# Editing a minibinder against CheD

The target is the chemotaxis protein CheD from Desulfovibrio aminophilus.

Target sequence: MNAILSPEGFPVQHLGIGEGGVFETPARVHVLLGSCVAVTFHSPSRGIGATFHALLPSRAEFARQGQDDGPFRYVDSAISELLSRLRGLRCMADLEVKVFGGANSLVQGEFGIGMKNVRTAFASLALSGLRVSASNVGGTRGRKLVFLPSSGEVYMKVLSETPVSGMTASLNRCPLGKP

Starting binder: MNKIKLIIFIIIYIILARLVQKDLNKLMEFGQRNRERMDRRQEQRKNDGDDDVYIRIDPDEEFDRVEEIYKRIMIKYHIVKQIIMMMMKKKKKQ

Predicted complex (target, then binder):
């Protein structure tokens, strides 16, 4: 078992919160997930992959008025955006889909934003007629992913402790208690 | 056309929405079981002295069972679309 498959010459890209895209050339895409969700898409016949790193479940429910956050900050809009792009690239016939992330604190349980992100991902994908071929979701521990868009492979490591960024995402942070 | 039919459509919509939610919950359970397997593997590697290794995430072995759940969801979404279209047509005056 390899820690990371590292084809020589493949550029490393770190995908931050609210980022996403389609990868038509080889890459190693790194994603750190707490309560956020990543969905990977891959067309084996085209060698094209796509993914995003979303923080919040729904654009309509969570977007602040007057702010253009782009589509990838919200699970539902990120899925819609990438599927639109993949449809334009004629990748829809053999699309493979995987879902990762959505950790919550022990206190939050099913009401936590992590599992709400997961629910939104599965609902949005099912509404689009897409089946999830693999997933690793929920729990209280964060994840690191390496996605290889050309092959569709996802490598994952479970973090040994609760991720601070996932538990303290910027929209859910408490104001400072200091004057 | 009449209030009784509209009420019936609303009730059917609510039932279908709850049934879809139950099916979606079943889909998510596969991902949670995979997480539990990964957590157990990580604990064994910790006991063997190193847990820095990435593990490849392959398609779920129960994929055929999941396909039937997806078929049920898609049928329910289709019925919901038909109900909504019927309800919207009833609001139109002739």
């Amino acid at each position: 078992m390899n820690a990371i498959l590292s084809p020589e010459g493949f550029p490393v890209q770190h995908l931050g919160i609210g980022e996403g895209g389609v990868f038509e050339t080889p890459a190693r895409v790194h994603v750190l997930l707490g309560s956020c969700v990543a969905v990977t898409f891959h067309s084996p016949s085209r060698g094209i992959g796509a993914t995003f790193h979303a923080l919040l479940p729904s654009r309509a429910e969570f977007a602040r008025q007057g702010q253009d956050d782009g589509p990838f900050r919200y699970v539902d809009s990120a899925i819609s955006e990438l599927l639109s792009r993949l449809r334009g690239l004629r990748c829809m016939a053999d699309l493979e889909v995987k879902v990762f992330g959505g950790a919550n604190s022990l206190v939050q349980g099913e009401f936590g934003i992590g599992m709400k992100n997961v629910r939104t991902a599965f609902a949005s994908l099912a509404l689009s007629g897409l089946r999830v071929s693999a997933s690793n979701v929920g729990g209280t521990r964060g994840r690191k992913l390496v996605f290889l868009p050309s092959s569709g492979e996802v490598y994952m490591k479970v973090l040994s402790e609760t991720p601070v960024s996932g538990m303290t995402a910027s929209l859910n942070r408490c104001p400072l208690g200091k004057p | 056309m009449n209030k009784i039919k509209l009420i019936i459509f609303i009730i059917i919509y609510i039932i279908l929405a709850r049934l879809v939610q139950k099916d979606l919950n079943k889909l998510m359970e596969f991902g949670q079981r995979n997480r539990e397997r990964m957590d157990r593997r990580q604990e064994q590697r910790k006991n063997d002295g190193d847990d820095d290794v990435y593990i490849r995430i392959d398609p779920d072995e129960e994929f055929d069972r999941v396909e039937e759940i997806y078929k049920r969801i898609m049928i329910k979404y289709h019925i919901v679309k038909q109900i909504i279209m019927m309800m919207m047509k009833k609001k139109k005056k002739q």

All structures and effects on binding here are computed rather than measured, with each outcome reflecting how a predicted interface is scored.

## 1. Variant L24K, R45T

Together, L24K and R45T score about level with the starting design, which remains the parent sequence. Binder Leu24, in the first helix, rests against target Phe122 and Ala123, whereas the charged lysine finds no lasting partner. Position 45 has none before or after. The pose shifts, and new contacts with target Ser133 and Ala134 may offset the loss.

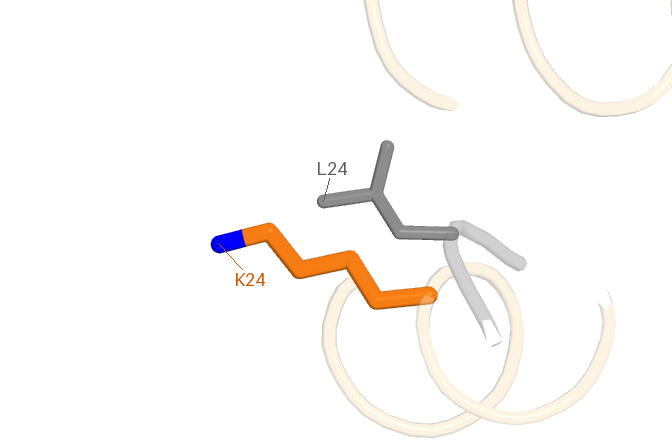
L24K with the old binder laid onto the new pose, old side chain gray and new orange; target residues, blue in other close-ups, are too distant to draw. In every panel, a dashed line is a polar contact in that particular model; the description keeps to bonds found in a majority of the models.

## 2. Variant Q21Y

Q21Y is predicted to boost binding. Binder Gln21 only grazes target Arg119, while tyrosine lies against it and forms a hydrogen bond, as suits a flat ring tipped with a hydroxyl. Binder Asn25 also gains a hydrogen bond to that arginine. The edit joins the parent sequence.

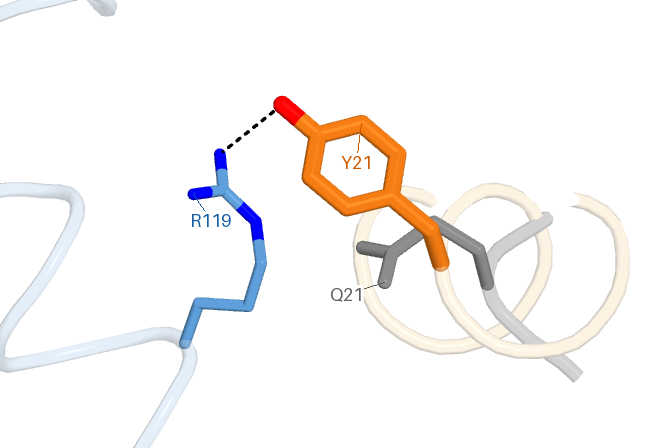
Q21Y beside target Arg119.

## 3. Variant I55L

With I55L, the modelled interface deteriorates sharply. Either residue at this binder loop position makes a backbone hydrogen bond with target Met156. Farther away, binder Asn25 and Gln32 lose contact with target Arg119 and Met115, respectively, but the local contacts do not explain so large a drop.

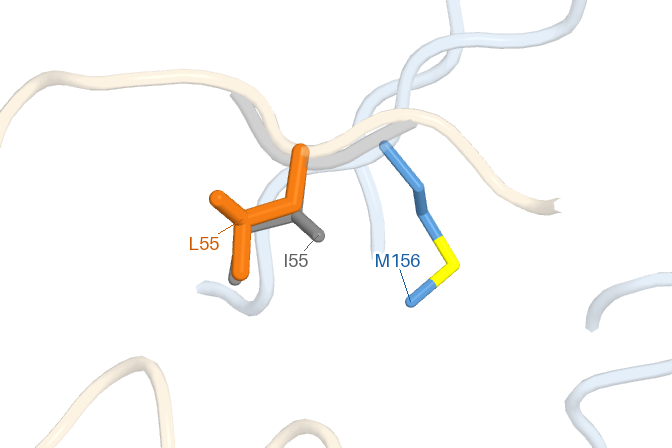
I55L beside target Met156.

## 4. Variant V20I, V66T

The pair V20I and V66T is superior by the score, and both enter the parent sequence. Binder position 20 makes no stable target contact either way. In the second helix, Thr66 now brushes target Arg131, while binder Glu67 loses its salt bridge to that residue. These contacts do not account for the gain, and neither edit can be credited alone.

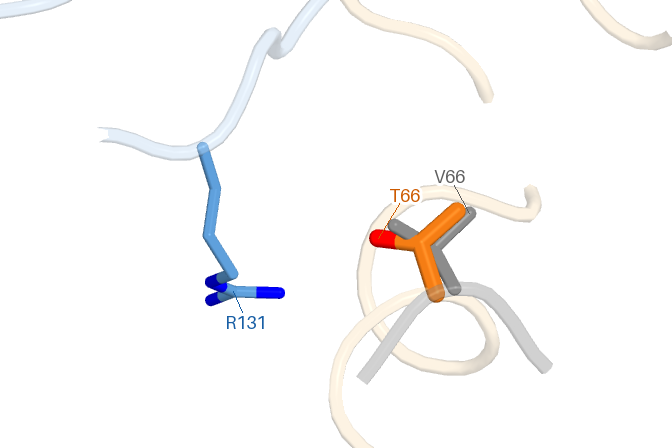
V66T near target Arg131.

## 5. Variant G31A, R56L

Combining G31A with R56L leaves predicted binding essentially unchanged, so the parent sequence stands. Binder Gly31 hydrogen-bonds through its backbone to target Ser135 and Val137; alanine exchanges those bonds for nonpolar contact with target Phe122. In the binder loop, Leu56 lies against target Glu153 and Tyr155 as arginine does. Gains and losses may cancel.

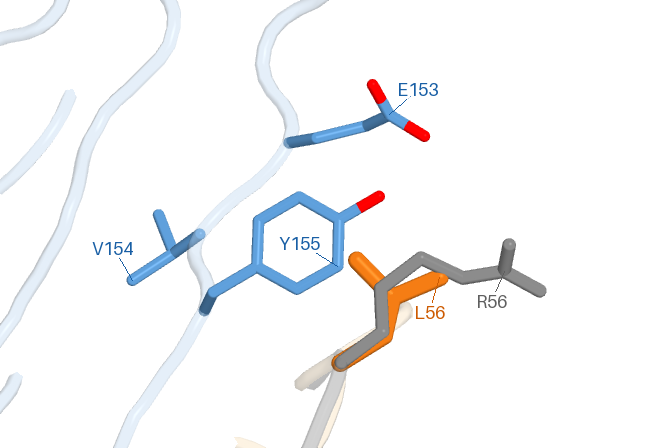
R56L with target Glu153, Val154 and Tyr155.

## 6. Variant Y54W

Y54W is inferior by the score. Binder Tyr54 already covers a strand surface formed by target Lys144, Val146, Tyr155, Met156 and Lys157. The larger tryptophan also reaches target Ile4 and Leu145, but the binder's first helix loses contacts with target Arg119 and Met115, which may outweigh the added coverage.

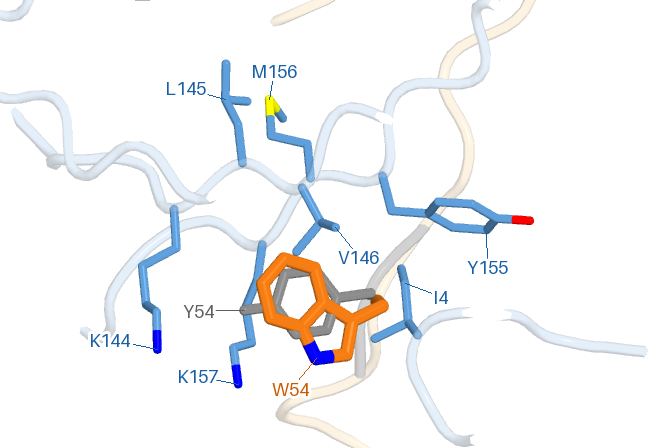
Y54W among target Ile4, Lys144 to Val146, and Tyr155 to Lys157.

## 7. Variant R56L, M74F

R56L with M74F is predicted to diminish binding. Binder Leu56 keeps target Glu153 and Tyr155 as neighbours. In the second helix, Met74 just skims target Ala126, while phenylalanine settles against both Ala126 and Gly129. That extra packing comes with lost contacts at binder Leu24 and Arg35, and this variant cannot separate the effects of its edits.

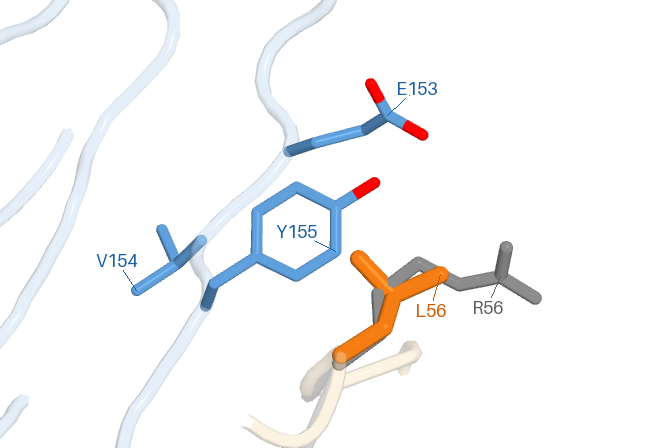
R56L against target Glu153, Val154 and Tyr155.

## 8. Variant D52G, I55L

After D52G and I55L, the modelled interface holds about steady, and neither edit is kept. Glycine removes the salt bridge from binder Asp52 to target Lys157, while binder Leu55 retains the backbone bond to target Met156. The large penalty of I55L alone is absent. A more flexible loop might accommodate leucine, although the parent sequence also differs from that of variant 3.

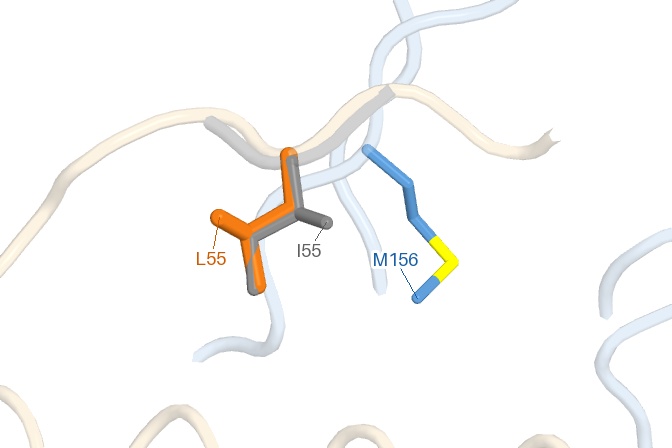
I55L next to target Met156.

## 9. Variant Q42S

Q42S makes no appreciable difference to the score and is not carried forward. Binder Gln42 has only glancing contact with target Val158, whereas the shorter serine hydrogen-bonds to target Arg141. A bond at a probably water-exposed position may be worth little, and binder Leu24 meanwhile loses contact with target Arg119.

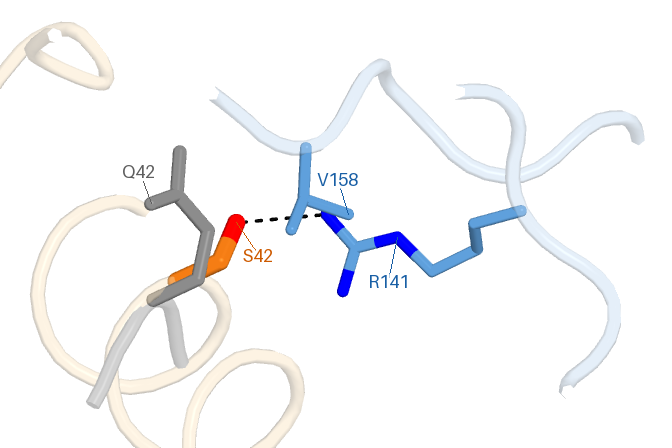
Q42S with target Arg141 and Val158.

## 10. Variant M38Q

With M38Q, the modelled interface deteriorates. Binder Met38, in the first helix, nestles against the hydrophobic target residues Met156 and Val158. Glutamine instead hydrogen-bonds to target Asn136 and the Ser135 backbone, and binder Gly31 loses its own bond to Ser135. The new polar contacts seem a poor exchange for nonpolar packing.

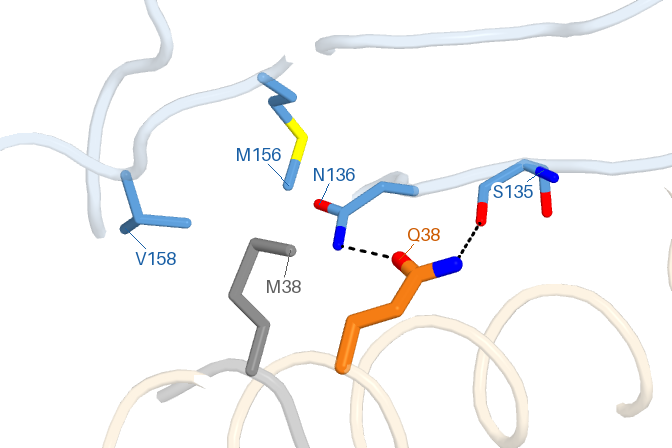
M38Q among target Ser135, Asn136, Met156 and Val158.

## 11. Variant D51L, Y54W

D51L plus Y54W scores on a par with the parent sequence, which is retained. Binder position 51 has no persistent target partner as aspartate or leucine, and Trp54 again extends the tyrosine's footprint to target Ile4 and Leu145. Since Y54W alone is inferior, D51L appears to compensate, though the contacts do not show how.

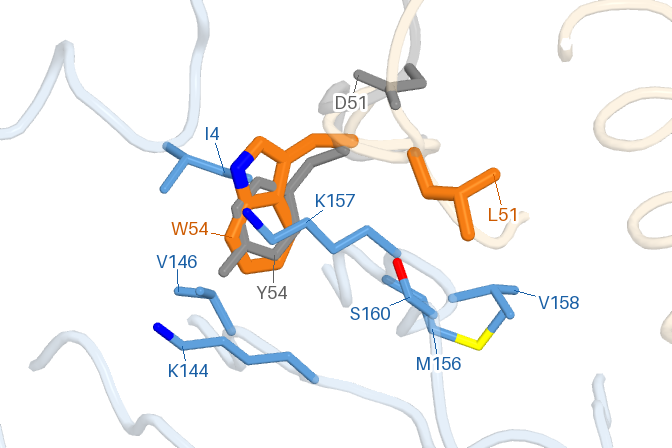
Y54W and D51L with target residues including Ile4, Lys144, Val146, Met156 and Lys157.

## 12. Variant M38R, Y70K

The variant carrying M38R and Y70K is far inferior by the score. In the parent sequence, binder Met38 meets target Met156 and Val158, while binder Tyr70 lies against target Ala126 and Arg131 and hydrogen-bonds to the Val132 backbone. The variant cannot be placed reliably, so its contacts are unknown. Replacing both packing residues with positive charges near an arginine-rich surface is a plausible cause.

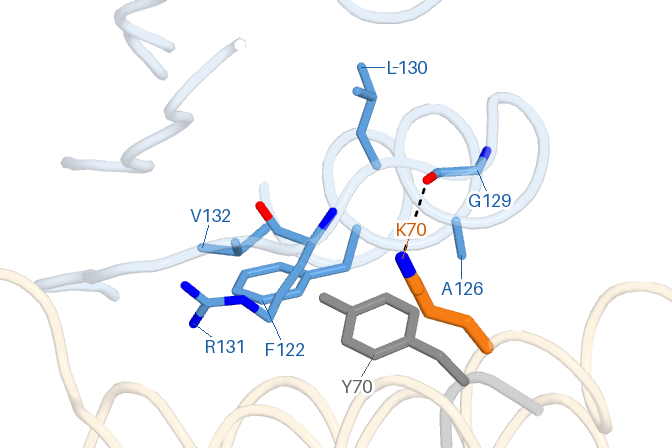
Y70K with target Phe122, Ala126 and Gly129 to Val132.

## 13. Variant R56L

On its own, R56L is predicted to diminish binding. Leucine preserves the binder's contact with target Glu153 and Tyr155 but removes a positive charge beside the glutamate. That attraction may matter, although the starting design's salt bridge there is not seen in the current parent sequence. The level result of variant 5 suggests that G31A offsets the cost.

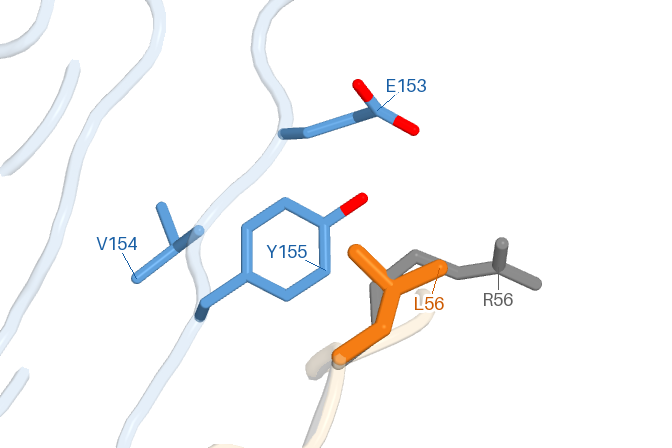
R56L alongside target Glu153, Val154 and Tyr155.

## 14. Variant G31A, F63D

G31A and F63D together leave the score about where it is, and the parent sequence stays. Binder Ala31 again trades backbone hydrogen bonds for contact with target Phe122. Binder Phe63 lies along target Arg131, Val132 and Ser133, whereas aspartate scarcely reaches Arg131. New packing by binder Met38 and Ile73 may help balance these losses.

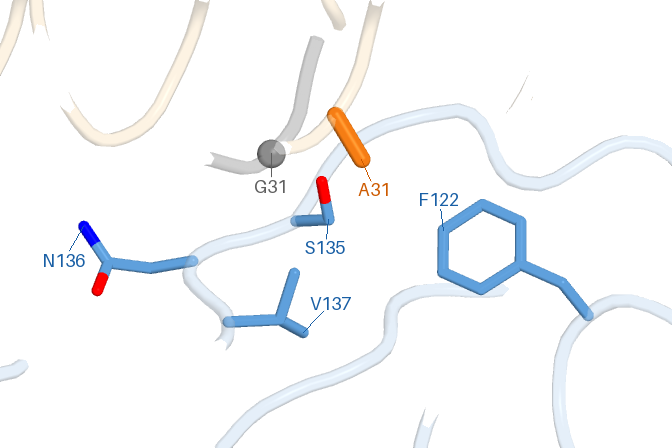
G31A with target Phe122, Ser135, Asn136 and Val137.

## 15. Variant L24M, M38L

Under L24M and M38L, the modelled interface deteriorates greatly. Binder Met24 keeps target Phe122 and Ala123 but loses Arg119, which also loses its hydrogen bonds with binder Tyr21 and Asn25. The shorter, branched Leu38 only grazes target Asn136 and Met156 and gives up Val158. Shape seems to matter beyond hydrophobicity, though neither edit is isolated.

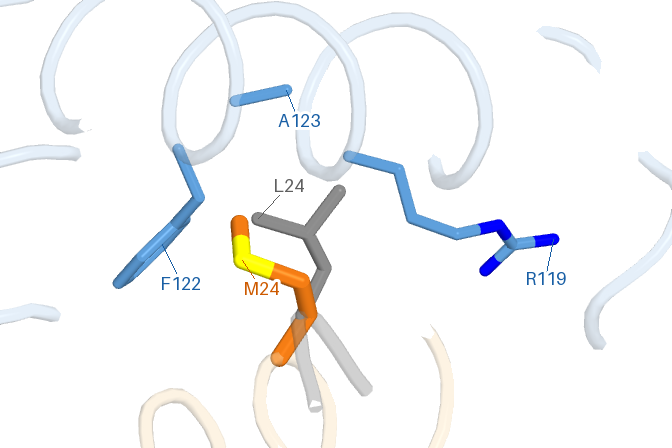
L24M with target Arg119, Phe122 and Ala123.

## 16. Variant R56F, F63Y

Pairing R56F with F63Y gives a design that is inferior by the score. Binder Phe56 still meets target Glu153 and Tyr155. Binder Tyr63 keeps the packing along target Arg131 to Ser133, bonding to Arg131 through its side chain instead of its backbone. Losing the charge at position 56 would fit variant 13, but F63Y may contribute.

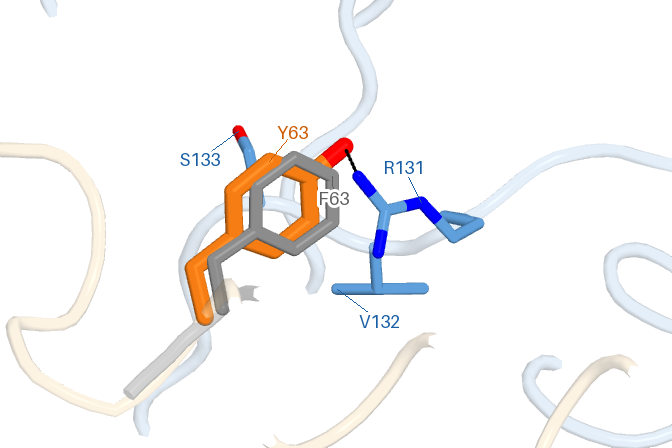
F63Y along target Arg131, Val132 and Ser133.

## 17. Variant D39P

D39P is predicted to diminish binding severely. Binder Asp39 forms a salt bridge with target Arg141, while proline holds no stable contact. Proline also lacks the amide hydrogen that a helix uses, so distortion of the first helix may explain why binder Gly31 and Arg35 lose some hydrogen bonds to the target backbone.

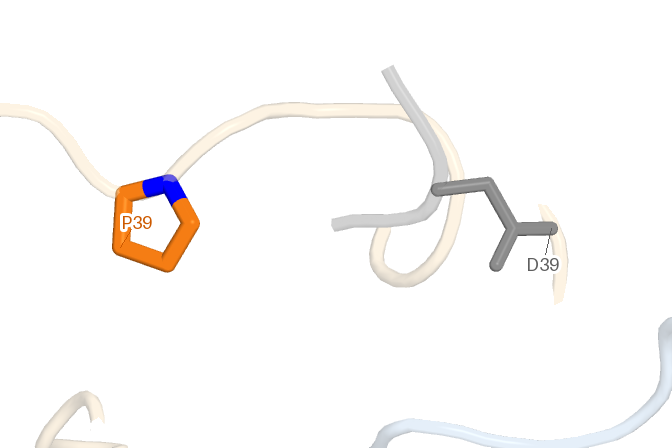
D39P with the old binder laid onto the new pose and no target residue near enough to draw.

## The resulting design and what the predictions favor

The best design overall is variant 4, which carries V20I, Q21Y and V66T. It is superior to the start by the score, and its interface is predicted with confidence.

Final binder: MNKIKLIIFIIIYIILARLIYKDLNKLMEFGQRNRERMDRRQEQRKNDGDDDVYIRIDPDEEFDRTEEIYKRIMIKYHIVKQIIMMMMKKKKKQ

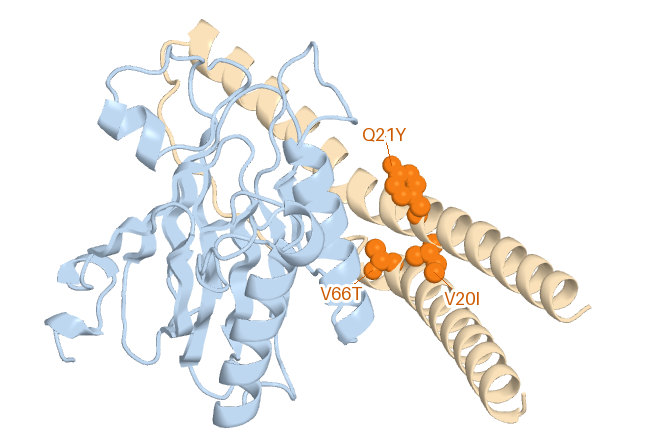
The whole final complex, with the target pale blue, the binder pale orange and side chains that differ from the start as orange spheres.

Against the target helix, the predictions favor a binder tyrosine at position 21, whose ring and hydroxyl engage target Arg119 with support from binder Asn25. Nonpolar Leu24, Leu27 and Met28 on the binder cover target Phe122. Binder Ile20 and Thr66 are favored as a pair, for reasons the contacts leave open.

Along the target strands and adjoining loops, they favor a flexible, nonpolar methionine at binder position 38 and a helix-compatible acid at 39, facing target Arg141. The binder loop pairs its backbone with target Val154 and Met156, and no tested edit improves on its aromatic Tyr54, branched Ile55 or positive Arg56. The rings of binder Phe63 and Tyr70 cover the region around target Arg131, though Phe63 can be replaced alongside G31A.

The predictions argue against proline at binder position 39, polar replacement of Met38, and the combinations M38R with Y70K and L24M with M38L. Y54W, I55L and R56L each lower predicted binding alone and at best break even with a second edit, so neither a similar side chain nor a wider contact patch should be assumed to help.